Scientist: The surface our binder covers on the endodeoxyribonuclease RusA, from unclassified Ackermannviridae, is a helical face with a strand and loops beside it.

The target sequence is: MITVDLPFRLPGANEYTNACRRNRFAGGKVKSDYTQAVALYFRGLPPVTEPVKIRFIWHERTRRRDKDNVAFGKKFILDGMQSAGFLPNDNNRWVVGFEDCFVYDGRDGVEIEIIEKMEE

The starting minibinder, 77 residues long, is: NPVERFLQLLKSMLKAKSKNAEQAKKMEDAGGRLFDKFMAKVMSLREENGSISDETIEKLMSKFKKKLEKLFEKYSQ

This is the structural model for those sequences.
Amino acid sequence: MITVDLPFRLPGANEYTNACRRNRFAGGKVKSDYTQAVALYFRGLPPVTEPVKIRFIWHERTRRRDKDNVAFGKKFILDGMQSAGFLPNDNNRWVVGFEDCFVYDGRDGVEIEIIEKMEE
Amino acid sequence: NPVERFLQLLKSMLKAKSKNAEQAKKMEDAGGRLFDKFMAKVMSLREENGSISDETIEKLMSKFKKKLEKLFEKYSQ
């Protein structure tokens, strides 16, 4: 199992959608910026060689954002993992499932656990 | 890429200034909050102006670098 911690908040679904609507290029910049932010934390890790389950532990300071809105951040994490060369692709061959956990402990961040298929 | 440069600076300063893993984690979390403020400002300026010049980003980066340095002096003591 590999664990990666992001010490920052990812954009939610509403935030990303609003950026796209206000300026047709702003959505692309949000995606690019946060893809690169995530990629930095996966850069240099040995790529996965087996299908994986990915567990996300979402740390939120408040309960203001709905869970599906928060979990939209998977988009940037999967893109970042691929950009860093850690995850070959995010299709069904490589990603067997997701788990989402939500923790309200006074910080914003994401703990990412990569679990190879044969590990139980 | 100003996002990557900010986070690379954060990681570099953690390596240089933290005394142990526990302190490094606290400093990283505090630096992450500062990164969130930096990104909020970048996104706000892009929305207001439609784009943001390299010169403006560099000025903003310089401002937030100073904030990060001051923040980490608190934890270095």
């Amino acid at each position: 199992m590999i664990t990666v911690d992001l010490p920052f908040r990812l954009p939610g679904a509403n935030e990303y959608t609003n950026a796209c609507r206000r300026n047709r290029f702003a959505g692309g910049k949000v995606k690019s910026d946060y893809t690169q932010a995530v990629a930095l934390y996966f850069r240099g890790l040995p790529p996965v060689t087996e299908p994986v389950k990915i567990r996300f532990i979402w740390h939120e300071r408040t309960r203001r954002r709905d869970k599906d809105n928060v979990a939209f951040g998977k988009k940037f994490i999967l893109d970042g993992m691929q950009s860093a060369g850690f995850l070959p692709n995010d299709n069904n061959r490589w990603v067997v499932g997701f788990e989402d956990c939500f923790v309200y402990d006074g910080r914003d961040g994401v703990e990412i656990e990569i679990i190879e298929k044969m590990e139980e | 890429n100003p996002v990557e440069r900010f986070l690379q600076l954060l990681k570099s300063m953690l390596k240089a200034k933290s005394k142990n893993a526990e302190q490094a984690k606290k400093m990283e979390d505090a630096g992450g909050r500062l990164f969130d403020k930096f990104m909020a400002k970048v996104m706000s300026l892009r929305e207001e102006n439609g784009s943001i010049s390299d010169e403006t980003i560099e000025k903003l980066m310089s401002k937030f670098k100073k904030k990060l340095e001051k923040l980490f002096e608190k934890y270095s003591q």

How do they meet?

Colleague: The binder's first helix lies against target Ala37 and Leu40, while its second runs from target Pro7 and Phe8 across to Arg22. All the structures and outcomes here come from computation, with nothing measured experimentally.

Scientist: The first round makes two replacements in the binder. Is K11A with E28I an upgrade?

Colleague: No, a large predicted downgrade. In helix 1, alanine loses the lysine's contact with target Leu40. In helix 2, isoleucine still touches target Pro7, but binder Lys25 loses its salt bridge to target Asp5. Either replacement could be responsible, and the starting design stays.

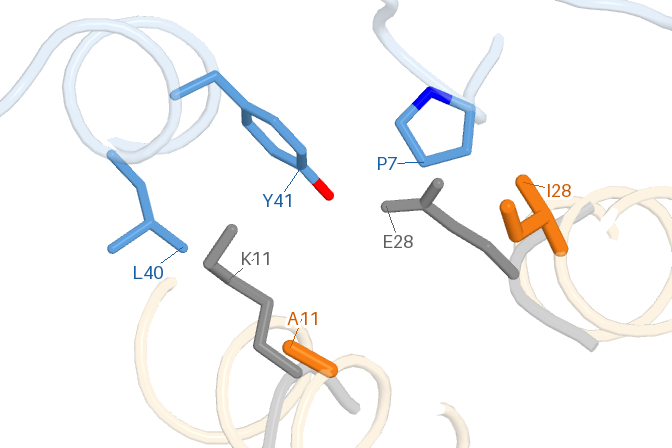
E28I and K11A, with old side chains gray, new ones orange, and target Pro7, Leu40 and Tyr41 blue. Here and below, any dashes link polar atoms that lie close in one sampled model; the description keeps to bonds found in a majority of the models.

Scientist: Would Q8K with R46Y leave it binding any differently?

Colleague: Yes, more strongly in the prediction, making this the best design so far. Binder Lys8 keeps the contact with target Leu40, though near the like-charged target Arg43. In helix 2, Tyr46 trades a salt bridge to target Asp33 for a hydrogen bond and rests against target Ala26, Lys29 and Asp33. The ring's broader packing may be what helps.

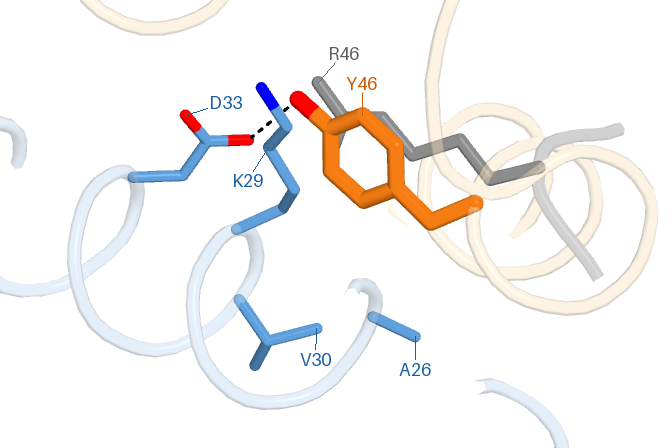
R46Y beside target Ala26, Lys29, Val30 and Asp33.

Scientist: Briefly, K25R with R33S, and binding?

Colleague: Severely impaired, as modelled, so neither stays. In helix 2, Lys25 pairs with target Asp5, and Arg33 lies against target Arg61 despite their like charges. The variant cannot be placed reliably, so its contacts offer no explanation.

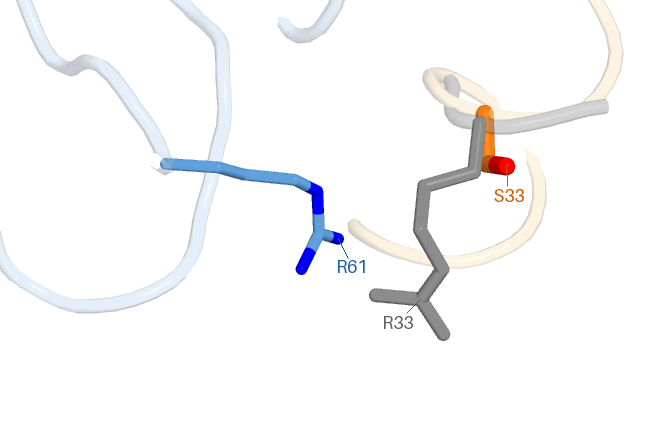
R33S near target Arg61, with the variant laid onto the earlier pose.

Scientist: Say we put in E4V and D29Y. Gain, loss or no real change?

Colleague: A predicted gain, and both carry forward. Binder Val4 gives up a salt bridge to target Arg43 and touches target Gln36. In helix 2, Tyr29 replaces a salt bridge to target Arg107 with hydrogen bonds to target Asp5 and Arg107, while lying against Pro7 and Arg107. Tyrosine plausibly suits this mixed patch by offering both a ring and a hydroxyl.

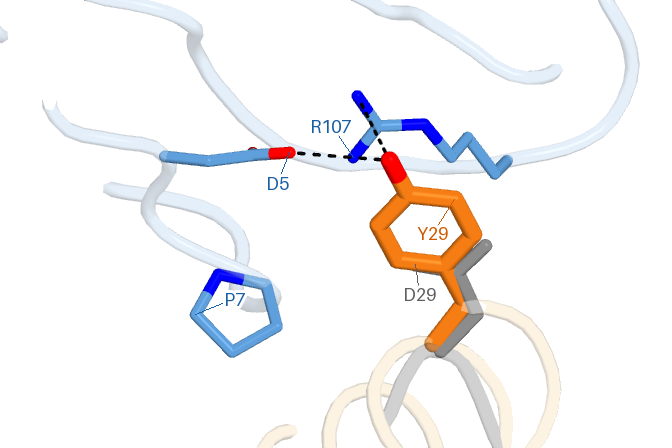
D29Y beside target Asp5, Pro7 and Arg107.

Scientist: Were the binder to carry V3N and E48D, how would it fare?

Colleague: Far worse than the best design so far, the prediction says. Binder Val3 sits against target Asp33 and Ala37, whereas the polar asparagine only grazes Ala37 and Leu40, and the binder sits differently. Shortening binder Glu48 also removes a faint contact with target Asn23.

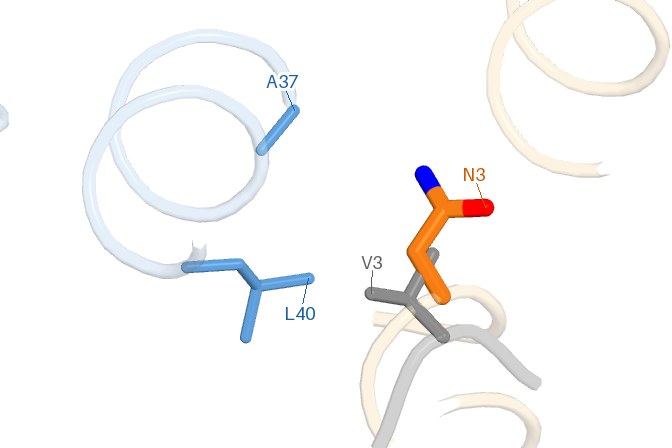
V3N near target Ala37 and Leu40, with the old binder laid onto the new pose.

Scientist: Is D36L with V42R, both in helix 2, an upgrade?

Colleague: No, a computed downgrade. Leucine still touches target Phe8 and Arg9 but cannot make the aspartate's hydrogen bond to the Arg9 backbone. Binder Arg42 gains a salt bridge to target Asp33, close to the positive target Lys29. Binder Tyr46 meanwhile loses its hold on Asp33, suggesting competition for that partner.

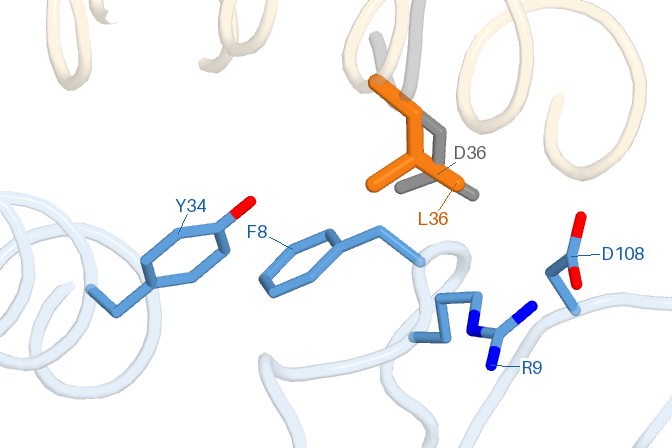
D36L among target Phe8, Arg9, Tyr34 and Asp108.

Scientist: Would V4H with Y29D change how it binds?

Colleague: Yes, it is expected to bind much more weakly. Binder His4 loses the valine's contact with target Gln36 and only brushes Arg43. Restoring binder Asp29 removes the tyrosine's packing and hydrogen bonds without recovering the original salt bridge, which fits the idea that the tyrosine matters.

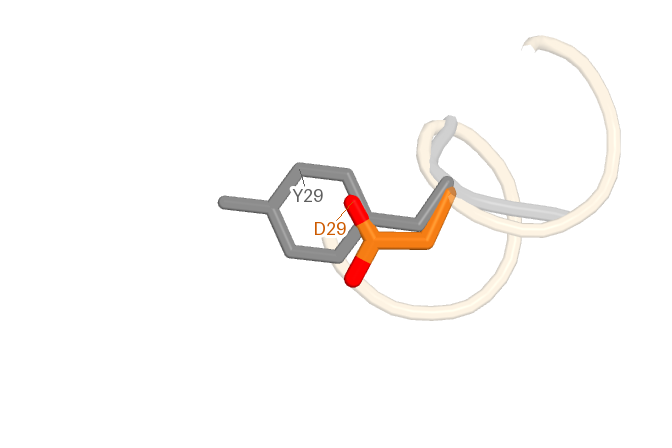
Y29D, with the old binder laid onto the new pose and no target residue close enough to draw.

Scientist: In brief, what do L10M and E47D do to binding?

Colleague: They impair it in the prediction. Binder position 10 only skims target Tyr41 with either side chain. Late in helix 2, Asp47 keeps the salt bridge to target Arg22 but loses the glutamate's packing against Ala19 and Arg22, so reach may matter there.

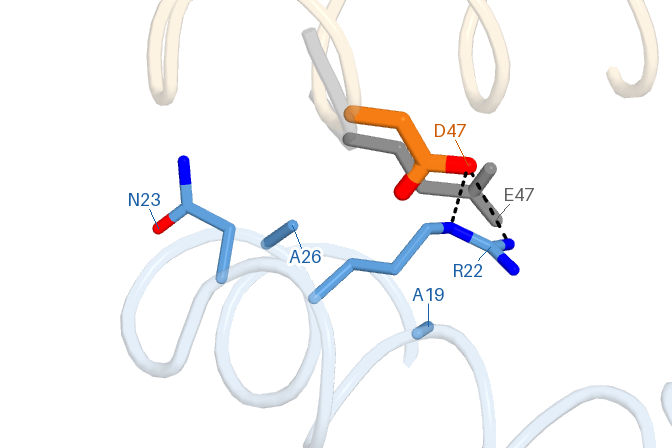
E47D near target Ala19, Arg22, Asn23 and Ala26.

Scientist: Suppose a round brings L7V and Y46R. Gain, loss or neither?

Colleague: A large predicted loss. In helix 1, Leu7 touches target Phe8, Ala37, Leu40 and Tyr41, and the shorter valine no longer reaches Phe8. Binder Arg46 recovers its salt bridge to target Asp33 but loses packing against Ala26 and Asp33. Both sites seem to fit less closely.

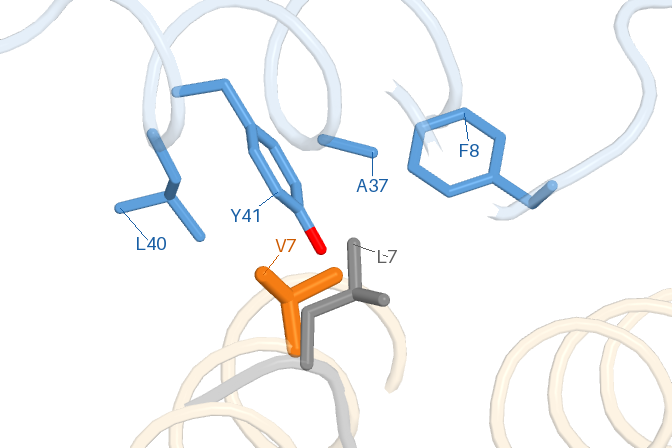
L7V among target Phe8, Ala37, Leu40 and Tyr41.

Scientist: How would a binder carrying L7F and D36Y fare?

Colleague: Likely far worse, as modelled. No dependable placement emerges, so the new contacts are unknown. Binder Leu7 and Asp36 both touch target Phe8, and two added rings might crowd it, but that is conjecture.

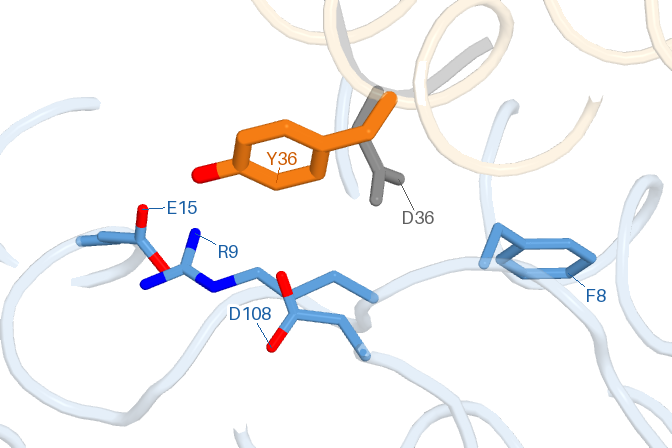
D36Y laid onto the earlier pose, near target Phe8, Arg9, Glu15 and Asp108.

Scientist: Is L7F an upgrade when paired with E28Y?

Colleague: No, a steep predicted downgrade. Binder Phe7 touches target Pro7 and Phe8 but leaves Ala37, Leu40 and Tyr41, and binder Lys8 and Lys11 also lose contacts on that helix. Binder Tyr28 touches target Pro7, just as glutamate does. Leucine seems better shaped to span the target's loop and helix.

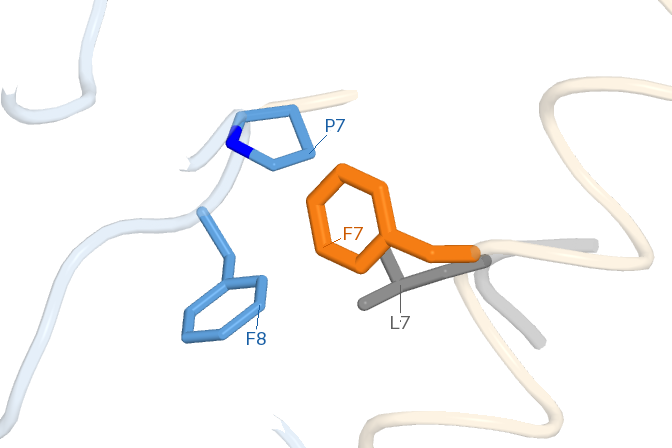
L7F beside target Pro7 and Phe8, with the old binder laid onto the new pose.

Scientist: Would G32Y with Y46M make any difference?

Colleague: Yes, much weaker predicted binding, with no trustworthy arrangement to explain it. In helix 2, Gly32 grazes target Pro7 and Phe8, where a ring may not fit. Methionine also lacks the hydroxyl that binder Tyr46 offers target Asp33.

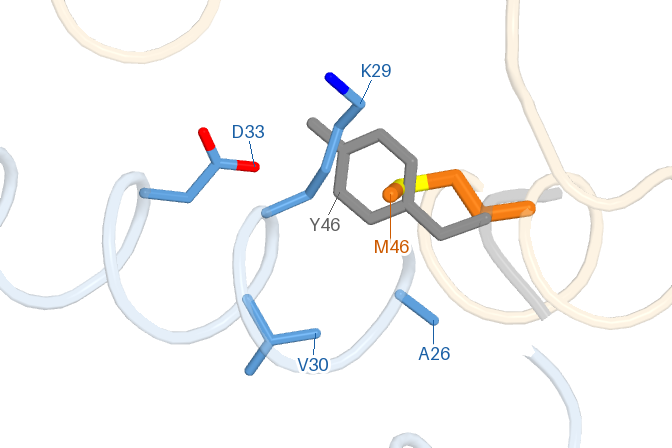
Y46M laid onto the earlier pose, near target Ala26, Lys29, Val30 and Asp33.

Scientist: Briefly, M39R with G50I?

Colleague: They greatly impair computed binding. Binder Arg39 keeps the methionine's contact with target Tyr34 and adds a salt bridge to Asp33, while Ile50, in a binder loop, reaches target Phe25. However, binder Val3, Tyr29 and Tyr46 each lose some packing, which may outweigh those additions.

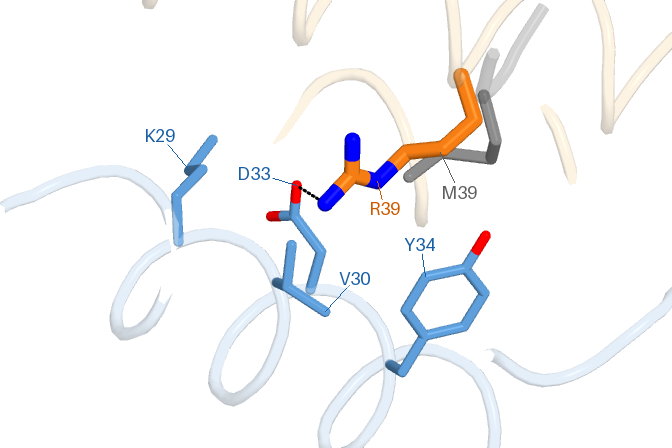
M39R near target Lys29, Val30, Asp33 and Tyr34.

Scientist: Say we engineer in K11V and F35W. Gain, loss or no change?

Colleague: A heavy loss, by prediction. In helix 2, Trp35 keeps the contact with target Phe8, adds Tyr34 and hydrogen bonds to the Arg9 backbone. But binder Val11 loses the lysine's packing against target Leu40 and Tyr41. As with alanine earlier, the missing length may matter, since lysine's long stem provides a nonpolar surface.

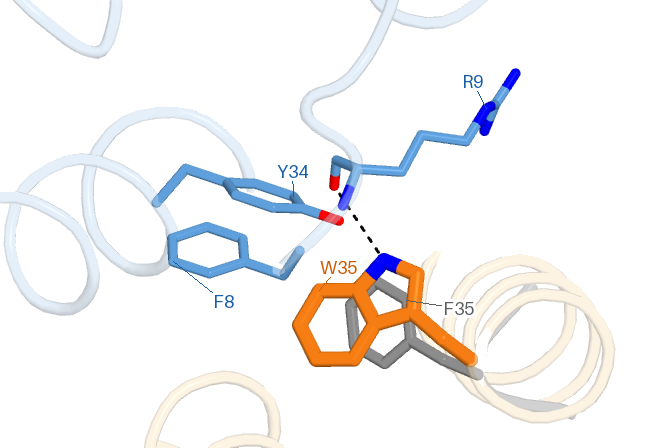
F35W beside target Phe8, Arg9 and Tyr34, with the old binder laid onto the new pose.

Scientist: Were it to carry V3A and Y75L, how would it compare?

Colleague: Likely better, as modelled, and this becomes the best design so far. Binder Ala3 keeps target Asp33 but releases Ala37, and binder Asn1, Pro2 and Met39 now touch Asp33 too, though binder Leu7 loses target Leu40. A smaller side chain may let the tip settle closer. Position 75, in helix 3, has no stable target contact either way, but could contribute indirectly.

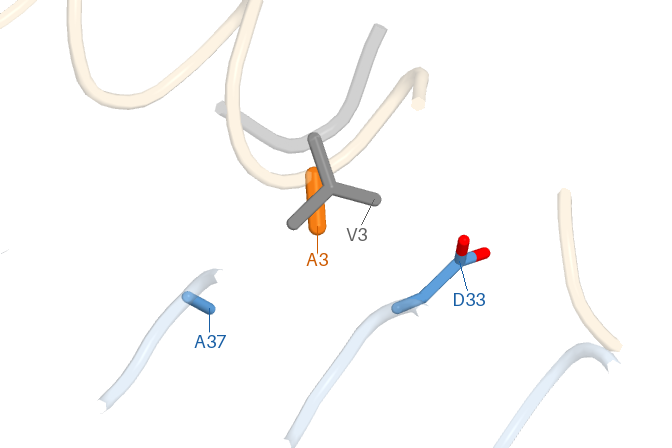
V3A beside target Asp33 and Ala37.

Scientist: Is L7Y with Y29W an upgrade on that?

Colleague: No, a major computed downgrade. Binder Tyr7 touches target Leu40 and Tyr41 but loses Phe8 and Ala37. Binder Trp29 still lies against target Pro7 and Arg107, without the hydrogen bonds to Asp5 and Arg107. A ring alone may be insufficient there, although the paired replacement clouds that inference.

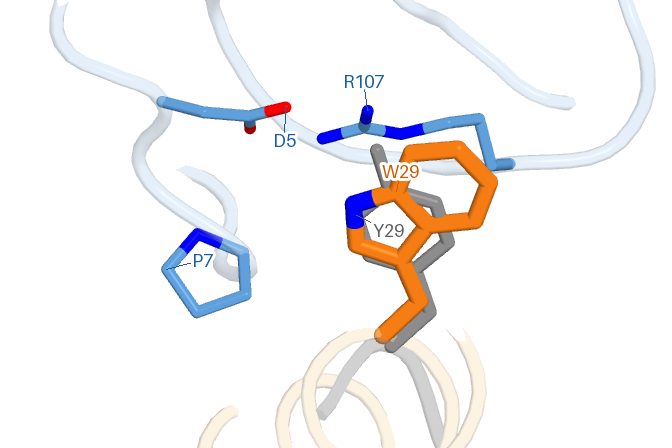
Y29W beside target Asp5, Pro7 and Arg107.

Scientist: Would E47L with N49Y leave it binding any differently?

Colleague: No, essentially the same in the prediction, and neither is kept. Binder Leu47 loses the salt bridge to target Arg22 but preserves packing against Ala19 and Arg22. Binder position 49 only brushes target Asn23 either way. Together with E47D, this suggests that packing matters more than charge at position 47.

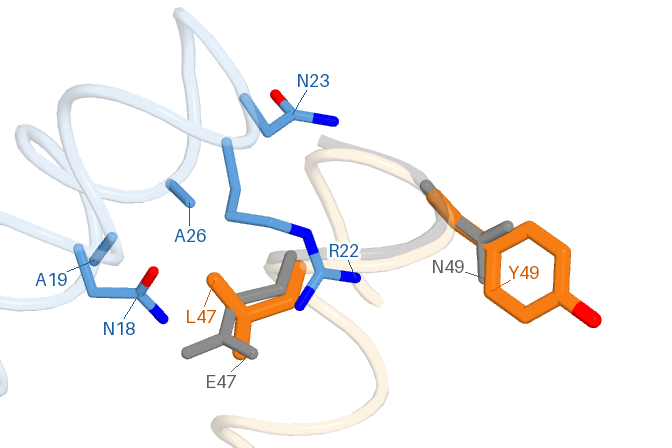
E47L and N49Y near target Asn18, Ala19, Arg22, Asn23 and Ala26.

Scientist: Which design is best overall?

Colleague: The one carrying V3A, E4V, Q8K, D29Y, R46Y and Y75L. It is predicted to bind far better than the start, with a confidently modelled interface.

Its sequence is: NPAVRFLKLLKSMLKAKSKNAEQAKKMEYAGGRLFDKFMAKVMSLYEENGSISDETIEKLMSKFKKKLEKLFEKLSQ

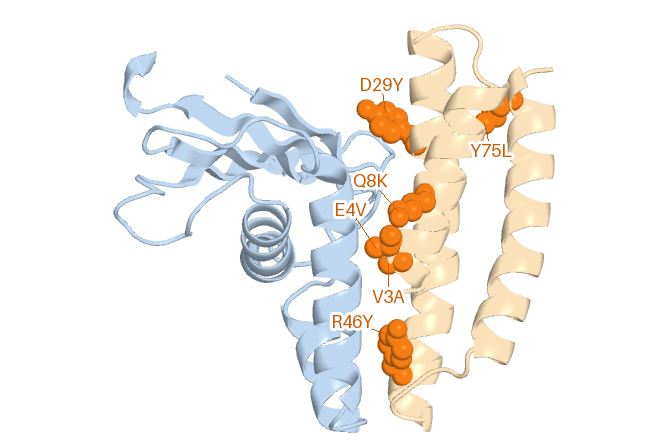
The final complex, with the target pale blue, the binder pale orange and side chains that differ from the start as orange spheres.

Scientist: What does this target want from a binder?

Colleague: The predictions favor tyrosines at binder positions 29 and 46, combining packing with hydrogen bonds to target Asp5 and Arg107 at one site and Asp33 at the other. Along helix 2, they favor keeping Phe35 against target Phe8, Asp36 bonded to the target backbone, Met39 against target Tyr34, and enough side chain at 47 to cover target Ala19 and Arg22. In helix 1, they favor small nonpolar residues at 3 and 4, leucine at 7, and long side chains such as lysine at 8 and 11.

Since the replacements come in pairs, each preference is an inference. With that caution, the predictions argue against shortening binder Leu7 or Lys11, putting rings at 7, 32 or 36, and using arginine at 39, 42 or 46 to pair with target Asp33, where each salt bridge comes with lost packing nearby.